User: What is the target, and where does the binder sit on it?

Advisor: The target is a DUF4288 domain-containing protein from Cyanobacteriota. A helical minibinder of 78 residues lies along its C-terminal helix and the preceding loop, and reaches a neighbouring patch of strands. All structures and binding effects here come from computation rather than measurement.

User: The target sequence is: MAYIPEDAKWYIAELVMECRIEQEPRNVVHVNIILVRADSPQSAFEKAEQLGKESEASYFNHKNQQATWYYRGLRDLNVIHDDLEHGAELMFEEEIGVSEDEVQDMLTGKSELNIFRKRKPRDSSEPNYGCKEILEEVQRMINAREDEVNSQ

The starting binder is: HLSEEERKEILKDLIEEGKIILQNFGIDVTALDGLSDEEQKEALIEALKKLKEEVEMIPAGRTLAYEIESVIEQLKQQ

The two are predicted to dock like this:
Amino acid sequence: MAYIPEDAKWYIAELVMECRIEQEPRNVVHVNIILVRADSPQSAFEKAEQLGKESEASYFNHKNQQATWYYRGLRDLNVIHDDLEHGAELMFEEEIGVSEDEVQDMLTGKSELNIFRKRKPRDSSEPNYGCKEILEEVQRMINAREDEVNSQ
Amino acid sequence: HLSEEERKEILKDLIEEGKIILQNFGIDVTALDGLSDEEQKEALIEALKKLKEEVEMIPAGRTLAYEIESVIEQLKQQ
Repeated sequence: MAYIPEDAKWYIAELVMECRIEQEPRNVVHVNIILVRADSPQSAFEKAEQLGKESEASYFNHKNQQATWYYRGLRDLNVIHDDLEHGAELMFEEEIGVSEDEVQDMLTGKSELNIFRKRKPRDSSEPNYGCKEILEEVQRMINAREDEVNSQ
Repeated sequence: HLSEEERKEILKDLIEEGKIILQNFGIDVTALDGLSDEEQKEALIEALKKLKEEVEMIPAGRTLAYEIESVIEQLKQQ
């Protein structure tokens, strides 16, 4: 049962950001889990909504398709009761009636935890929400390194 | 602390990680294949810095930007 005092607290906001790319059937959804400092639940909500709206953007990708990031809303907003320090509980989720196999499936081996695993290439068919102008400059920089070495 | 062989292996792993980040945005990195590891490191640092500028502009990209910066800093240390 949540208690939300009026003095300033930290909140966890779960912002749903959706990227739609022109003529690309698959969207890209990011759920940004962020901290919000506020002195009431209403203030936390307003600040979280503003952060989401401020994050909206539109630009062209490398295929000259318009990519637009929409703030779709909050998945949730919760107060953090603990002080932010080692061991602080930020939130919890509860499931009841979970089989042993399901519990084992929740577990991730150390080497597969995101912070330890090797980065894997994405499928080249996946949506690319990178900005065209910057990606073209990055490509020119890569190509120019070969020319620079060869001209030396 | 670390041997020269261990540092060289770490550098090769970081070069691969940097290439994967660029490839995930559609960048063709094959122009780097004929370069030494040191030359590839320098090219990747500059290319990743530029890519980071783009990622910082994406509303949901701040975590990825920090991950890119981490690769850049690790490359600089090798």

Binder A47, in helix 2, rests against target I142. Does binding get worse or better with A47R?

Advisor: Far worse, most likely. No reliable bound arrangement emerges, so the arginine's contacts are unknown. Presumably a long, charged side chain cannot fit where alanine meets the target helix. The starting design remains the reference.

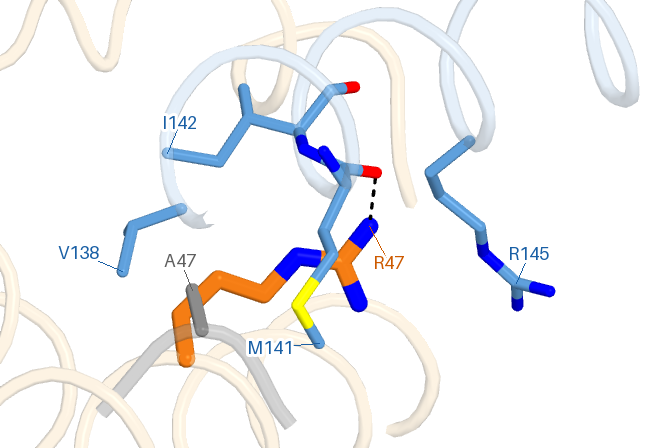
A47R beside target V138, M141, I142 and R145, with the old side chain gray, the new one orange and target residues blue. Dashes in these pictures mark polar contacts in a single prediction; a bond that most other predictions lack is treated as absent in the text.

User: Binder A60, in a loop, touches target H30. Is the A60F design a stronger binder?

Advisor: Yes, it is predicted to be stronger. The ring reaches target L15, M17, N32 and I34 on the strands, plus L51 and S55 on a helix. Covering this largely nonpolar patch probably outweighs the loss of a hydrogen bond from binder P59's backbone to target N32. This design becomes the reference.

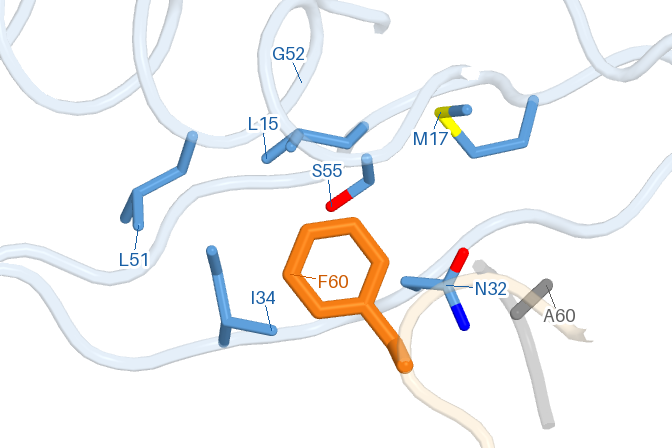
A60F with target L15, M17, N32, I34, L51 and S55.

User: Binder L64, in helix 3, has no lasting target contact. Is L64Q tolerated without loss of affinity?

Advisor: Yes, with predicted affinity unchanged. Glutamine only grazes target H30 and Y129, probably too lightly to matter. The reference keeps leucine.

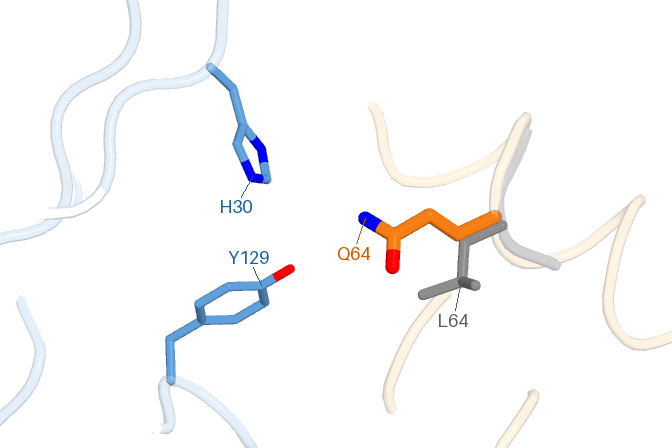
L64Q with target H30 and Y129.

User: Binder I20, in helix 1, lies against target R119 and P121. How does I20A compare with the reference?

Advisor: It probably underperforms the reference. Alanine still touches both residues, and binder Q23 now meets target P121, but a lone methyl group likely covers this loop less fully. Isoleucine stays.

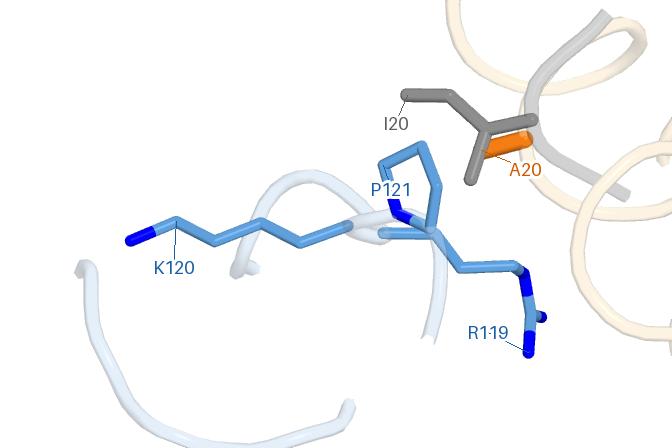
I20A with target R119, K120 and P121.

User: Binder loop residue P59 contacts target M17, S55 and W69. What is the expected outcome of P59F?

Advisor: Probably diminished binding. The new ring meets target L15, N32, I34 and S55, while binder F60 loses target M17, L51 and S55. The two rings seem to compete for one patch, and losing proline may also loosen the loop. Proline is retained.

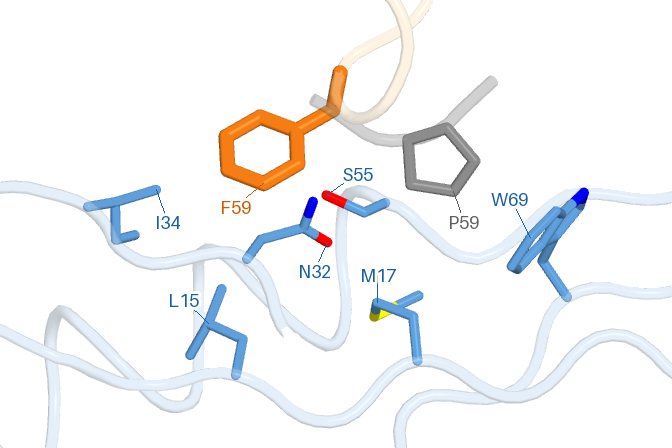
P59F with target L15, M17, N32, I34, S55 and W69.

User: Binder N24, in helix 1, touches target P121 and R122 and hydrogen-bonds to the latter's backbone. Is the binder improved by N24Y?

Advisor: It appears not; predicted binding worsens. Tyrosine still touches target R122 and hydrogen-bonds to target Y129, but gives up the backbone bond and the P121 contact. Binder I21 also leaves target R119. The compact amide probably fits this loop better, and it stays.

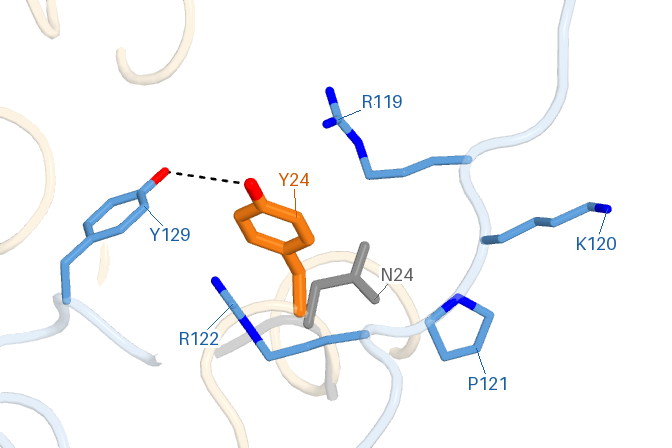
N24Y with target R119, P121, R122 and Y129.

User: Binder E54, in helix 2, meets target G130, C131 and I134, with a hydrogen bond to the C131 backbone. Does binding get worse or better with E54F?

Advisor: Better, most likely. Phenylalanine loses the hydrogen bond but keeps those neighbours and adds target Y59 and Y129. Binder F25 also gains contact with target Y129. The benefit could come from aromatic packing or from removing a charge from a fairly nonpolar spot. A60F/E54F is now the reference.

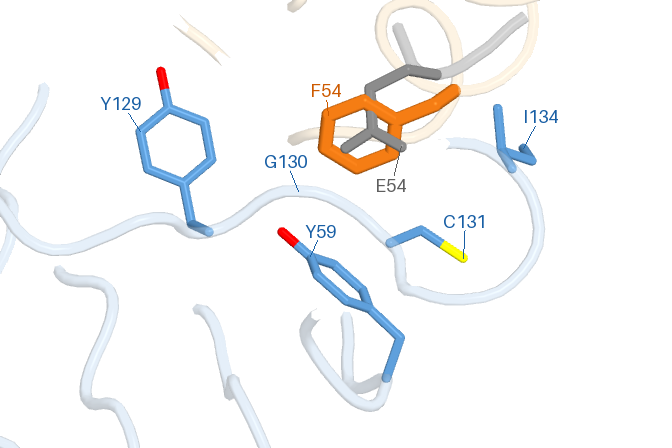
E54F with target Y59, Y129, G130, C131 and I134.

User: In this reference, binder L64 still has no regular partner on the target. Does L64Q make a stronger binder here?

Advisor: No, it is predicted to bind about as well. Glutamine again skims target H30 and Y129, and binder I58 touches target W69. The position seems peripheral in both backgrounds, and the replacement is left out.

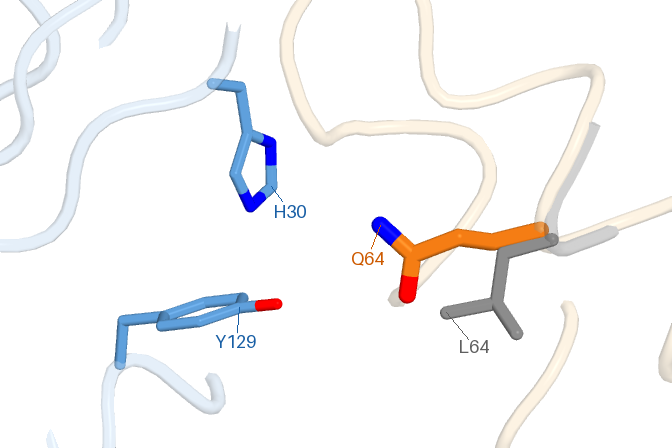
L64Q with target H30 and Y129.

User: Binder loop residue L35 leans on target V149. Is L35K tolerated without loss of affinity?

Advisor: Yes, modelled affinity holds steady. Lysine instead lies against target R145 and hydrogen-bonds to its backbone, apparently an even trade. The reference is unchanged.

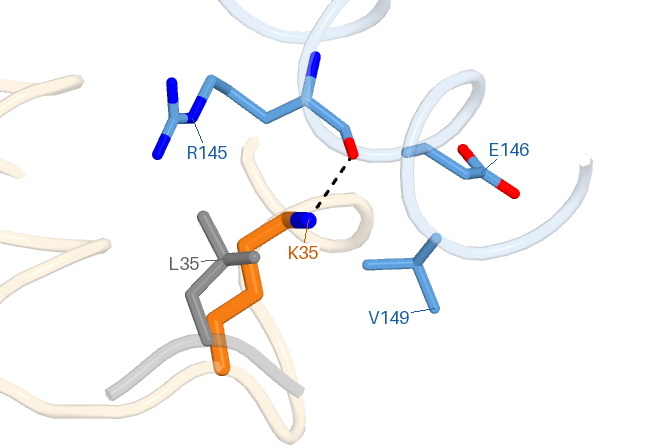
L35K with target R145, E146 and V149.

User: Binder K76, in helix 3, makes no persistent target contact. Evaluate K76E against the reference.

Advisor: It probably matches the reference. Glutamate is also away from the target, which likely explains why reversing the charge matters little. Elsewhere, binder M57 gains target C131 and binder F60 loses a contact with target G52. Lysine stays.

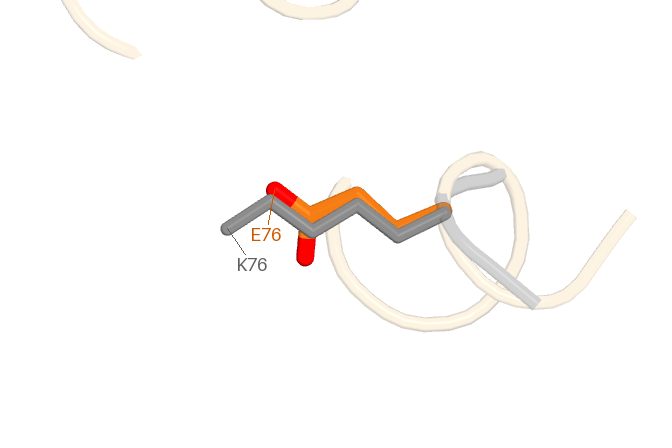
K76E, with no target residue close enough to draw.

User: Binder F25, in helix 1, contacts target Y129 and L135, and its backbone hydrogen-bonds to target N128. What is expected of F25Y?

Advisor: Probably unchanged binding. Tyrosine keeps the backbone bond and target L135 but loses Y129, while binder M57 and I58 pick up contacts. Either ring seems adequate, and the reference keeps phenylalanine.

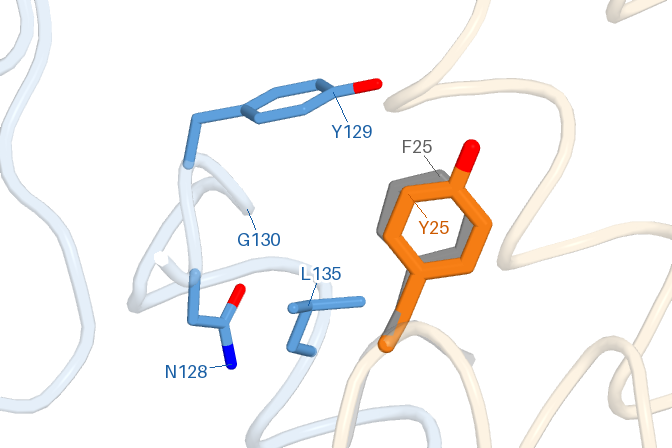
F25Y with target N128, Y129, G130 and L135.

User: Binder loop residue L32 sits against target I142. Is the design improved by L32V?

Advisor: It appears not; predicted binding stays level. Valine touches target I142 and also R145, so a smaller nonpolar side chain seems sufficient. It is not carried forward.

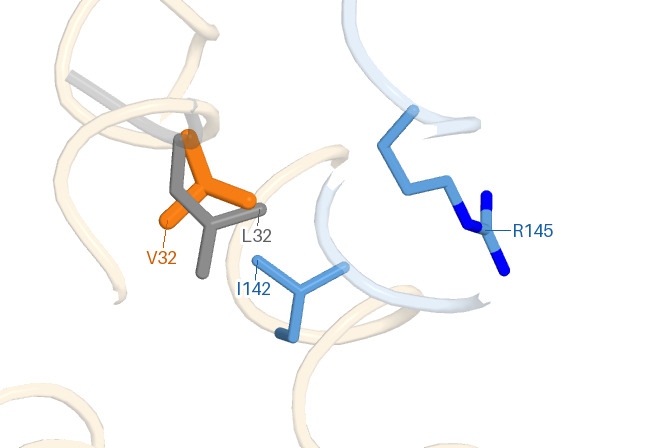
L32V with target I142 and R145.

User: Binder I21, in helix 1, touches target R119. Is I21Q a stronger binder?

Advisor: No, it is expected to bind about as well. Glutamine holds no steady contact, while binder K50 gains target I134 and binder M57 gains target Y59 and C131. The lost contact may be minor or offset by these gains. The reference stands.

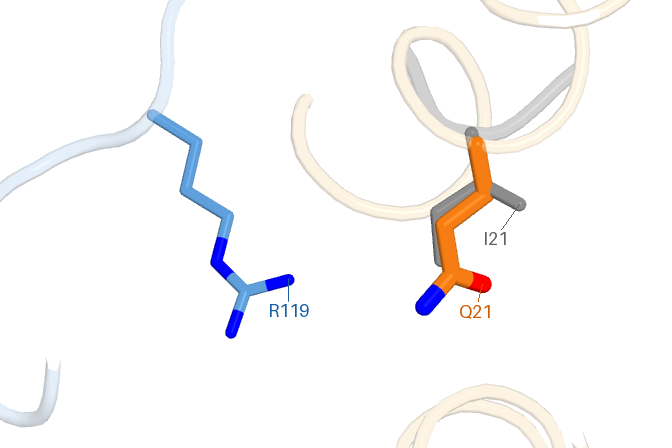
I21Q with target R119.

User: Binder F54 lies among target Y59, Y129, G130, C131 and I134. Is F54N tolerated without loss of affinity?

Advisor: Yes, computed affinity is about the same. Asparagine loses both tyrosines, but touches target G130 and I134 and restores the hydrogen bond to the C131 backbone. Binder M57 meets target Y59 and C131. Glutamate makes the same backbone bond yet fares worse than phenylalanine, so the gain from E54F may owe more to removing the charge than to adding a ring. The reference keeps F54.

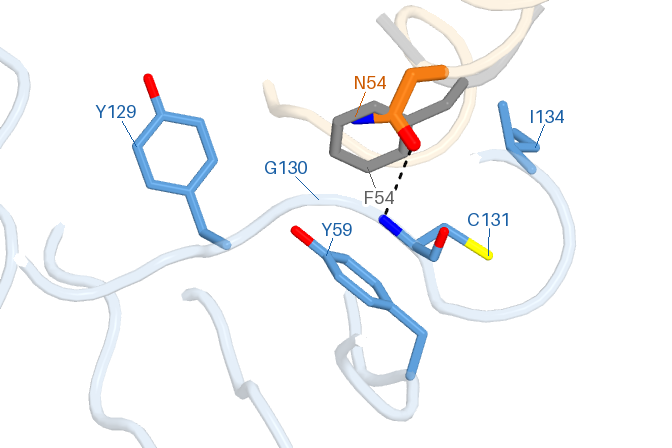
F54N with target Y59, Y129, G130, C131 and I134.

User: Binder loop residue G26 only brushes target N128 and Q139. How does G26Q compare with the reference?

Advisor: It probably performs about equally. Glutamine lies against target N128 and hydrogen-bonds to target H62 and the backbones of S124 and E126. These bonds may merely replace bonds to water, or be offset by the loss of glycine's backbone freedom. Glycine stays.

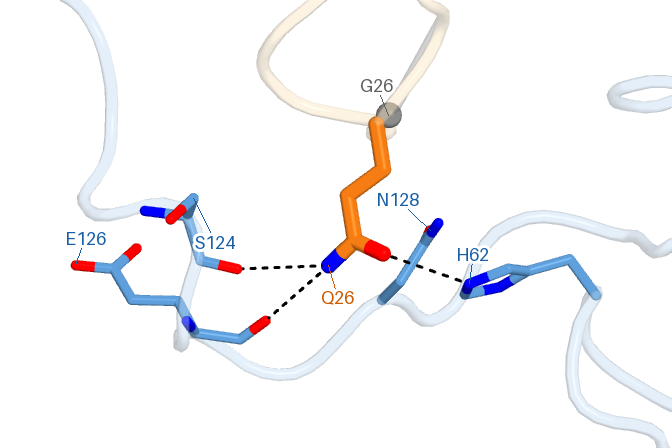
G26Q with target H62, S124, E126 and N128.

User: Binder I20 still rests on target R119 and P121. What is the expected outcome of I20E?

Advisor: Probably diminished binding. Glutamate scarcely reaches target K118 and R119, despite their positive charge. The hydrogen bonds from binder N24 to target R122 and from binder F25 to target N128 disappear, though binder K50 and M57 gain contacts. Together with I20A, this suggests that nonpolar bulk here helps seat the target loop. Isoleucine is retained.

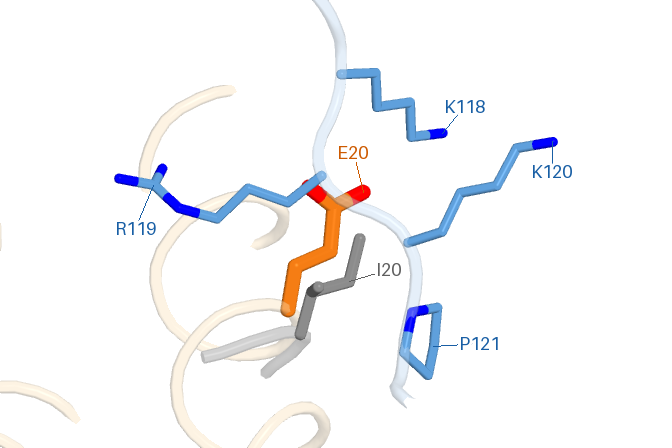
I20E with target K118, R119, K120 and P121.

User: Binder E46, in helix 2, makes glancing contact with target M141 and R145. Is the binder improved by E46V?

Advisor: It appears not; the prediction hardly moves. Valine settles against target M141, but probably buries too little surface to help. The reference keeps glutamate.

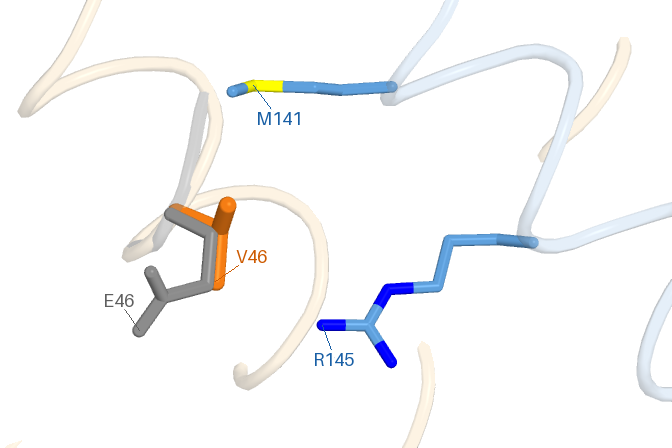
E46V with target M141 and R145.

User: With that same binder E46 just skirting target M141 and R145, does binding get worse or better with E46K?

Advisor: Most likely neither. Lysine only grazes target M141. Negative, nonpolar and positive side chains fare alike, suggesting an exposed position at the rim. The reference is unchanged.

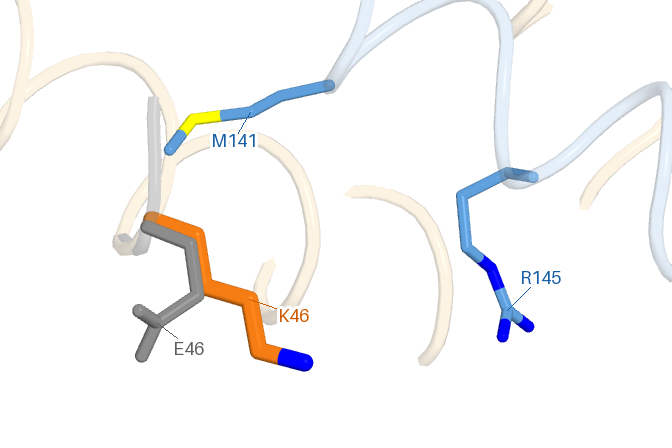
E46K with target M141 and R145.

User: Which design is best overall?

Advisor: A60F/E54F, which is predicted to bind far better than the start and has a confidently modelled interface.

Its sequence is: HLSEEERKEILKDLIEEGKIILQNFGIDVTALDGLSDEEQKEALIEALKKLKEFVEMIPFGRTLAYEIESVIEQLKQQ

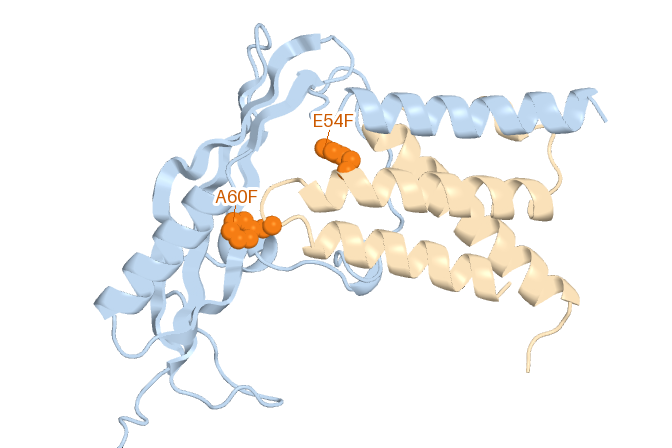
The whole complex, with the target pale blue, the binder pale orange and the A60F/E54F side chains as orange spheres.

User: What does this target want from a binder?

Advisor: The predictions favor a large nonpolar side chain, here phenylalanine, at binder position 60, covering the patch around target L15, M17, I34 and L51, with proline beside it at 59. At binder position 54, facing target G130, C131 and I134, they favor an uncharged residue, with phenylalanine and asparagine doing about equally well.

Along the target loop, they favor nonpolar bulk at binder position 20 and a compact hydrogen-bonding asparagine at 24. Against target I142, binder position 47 appears to need a small residue, though arginine is the only alternative examined. Binder E17 and E67 form salt bridges with target R119, and binder I27 and K50 lie along the target helix, but no replacement tests their importance.

The changes to avoid are a long charged side chain at binder position 47, a second ring at 59, a bulky ring at 24, a small or acidic residue at 20, and glutamate at 54. Binder positions 21, 25, 26, 32, 35, 46, 64 and 76 accept the replacements tried with little change in predicted binding, even where new contacts form.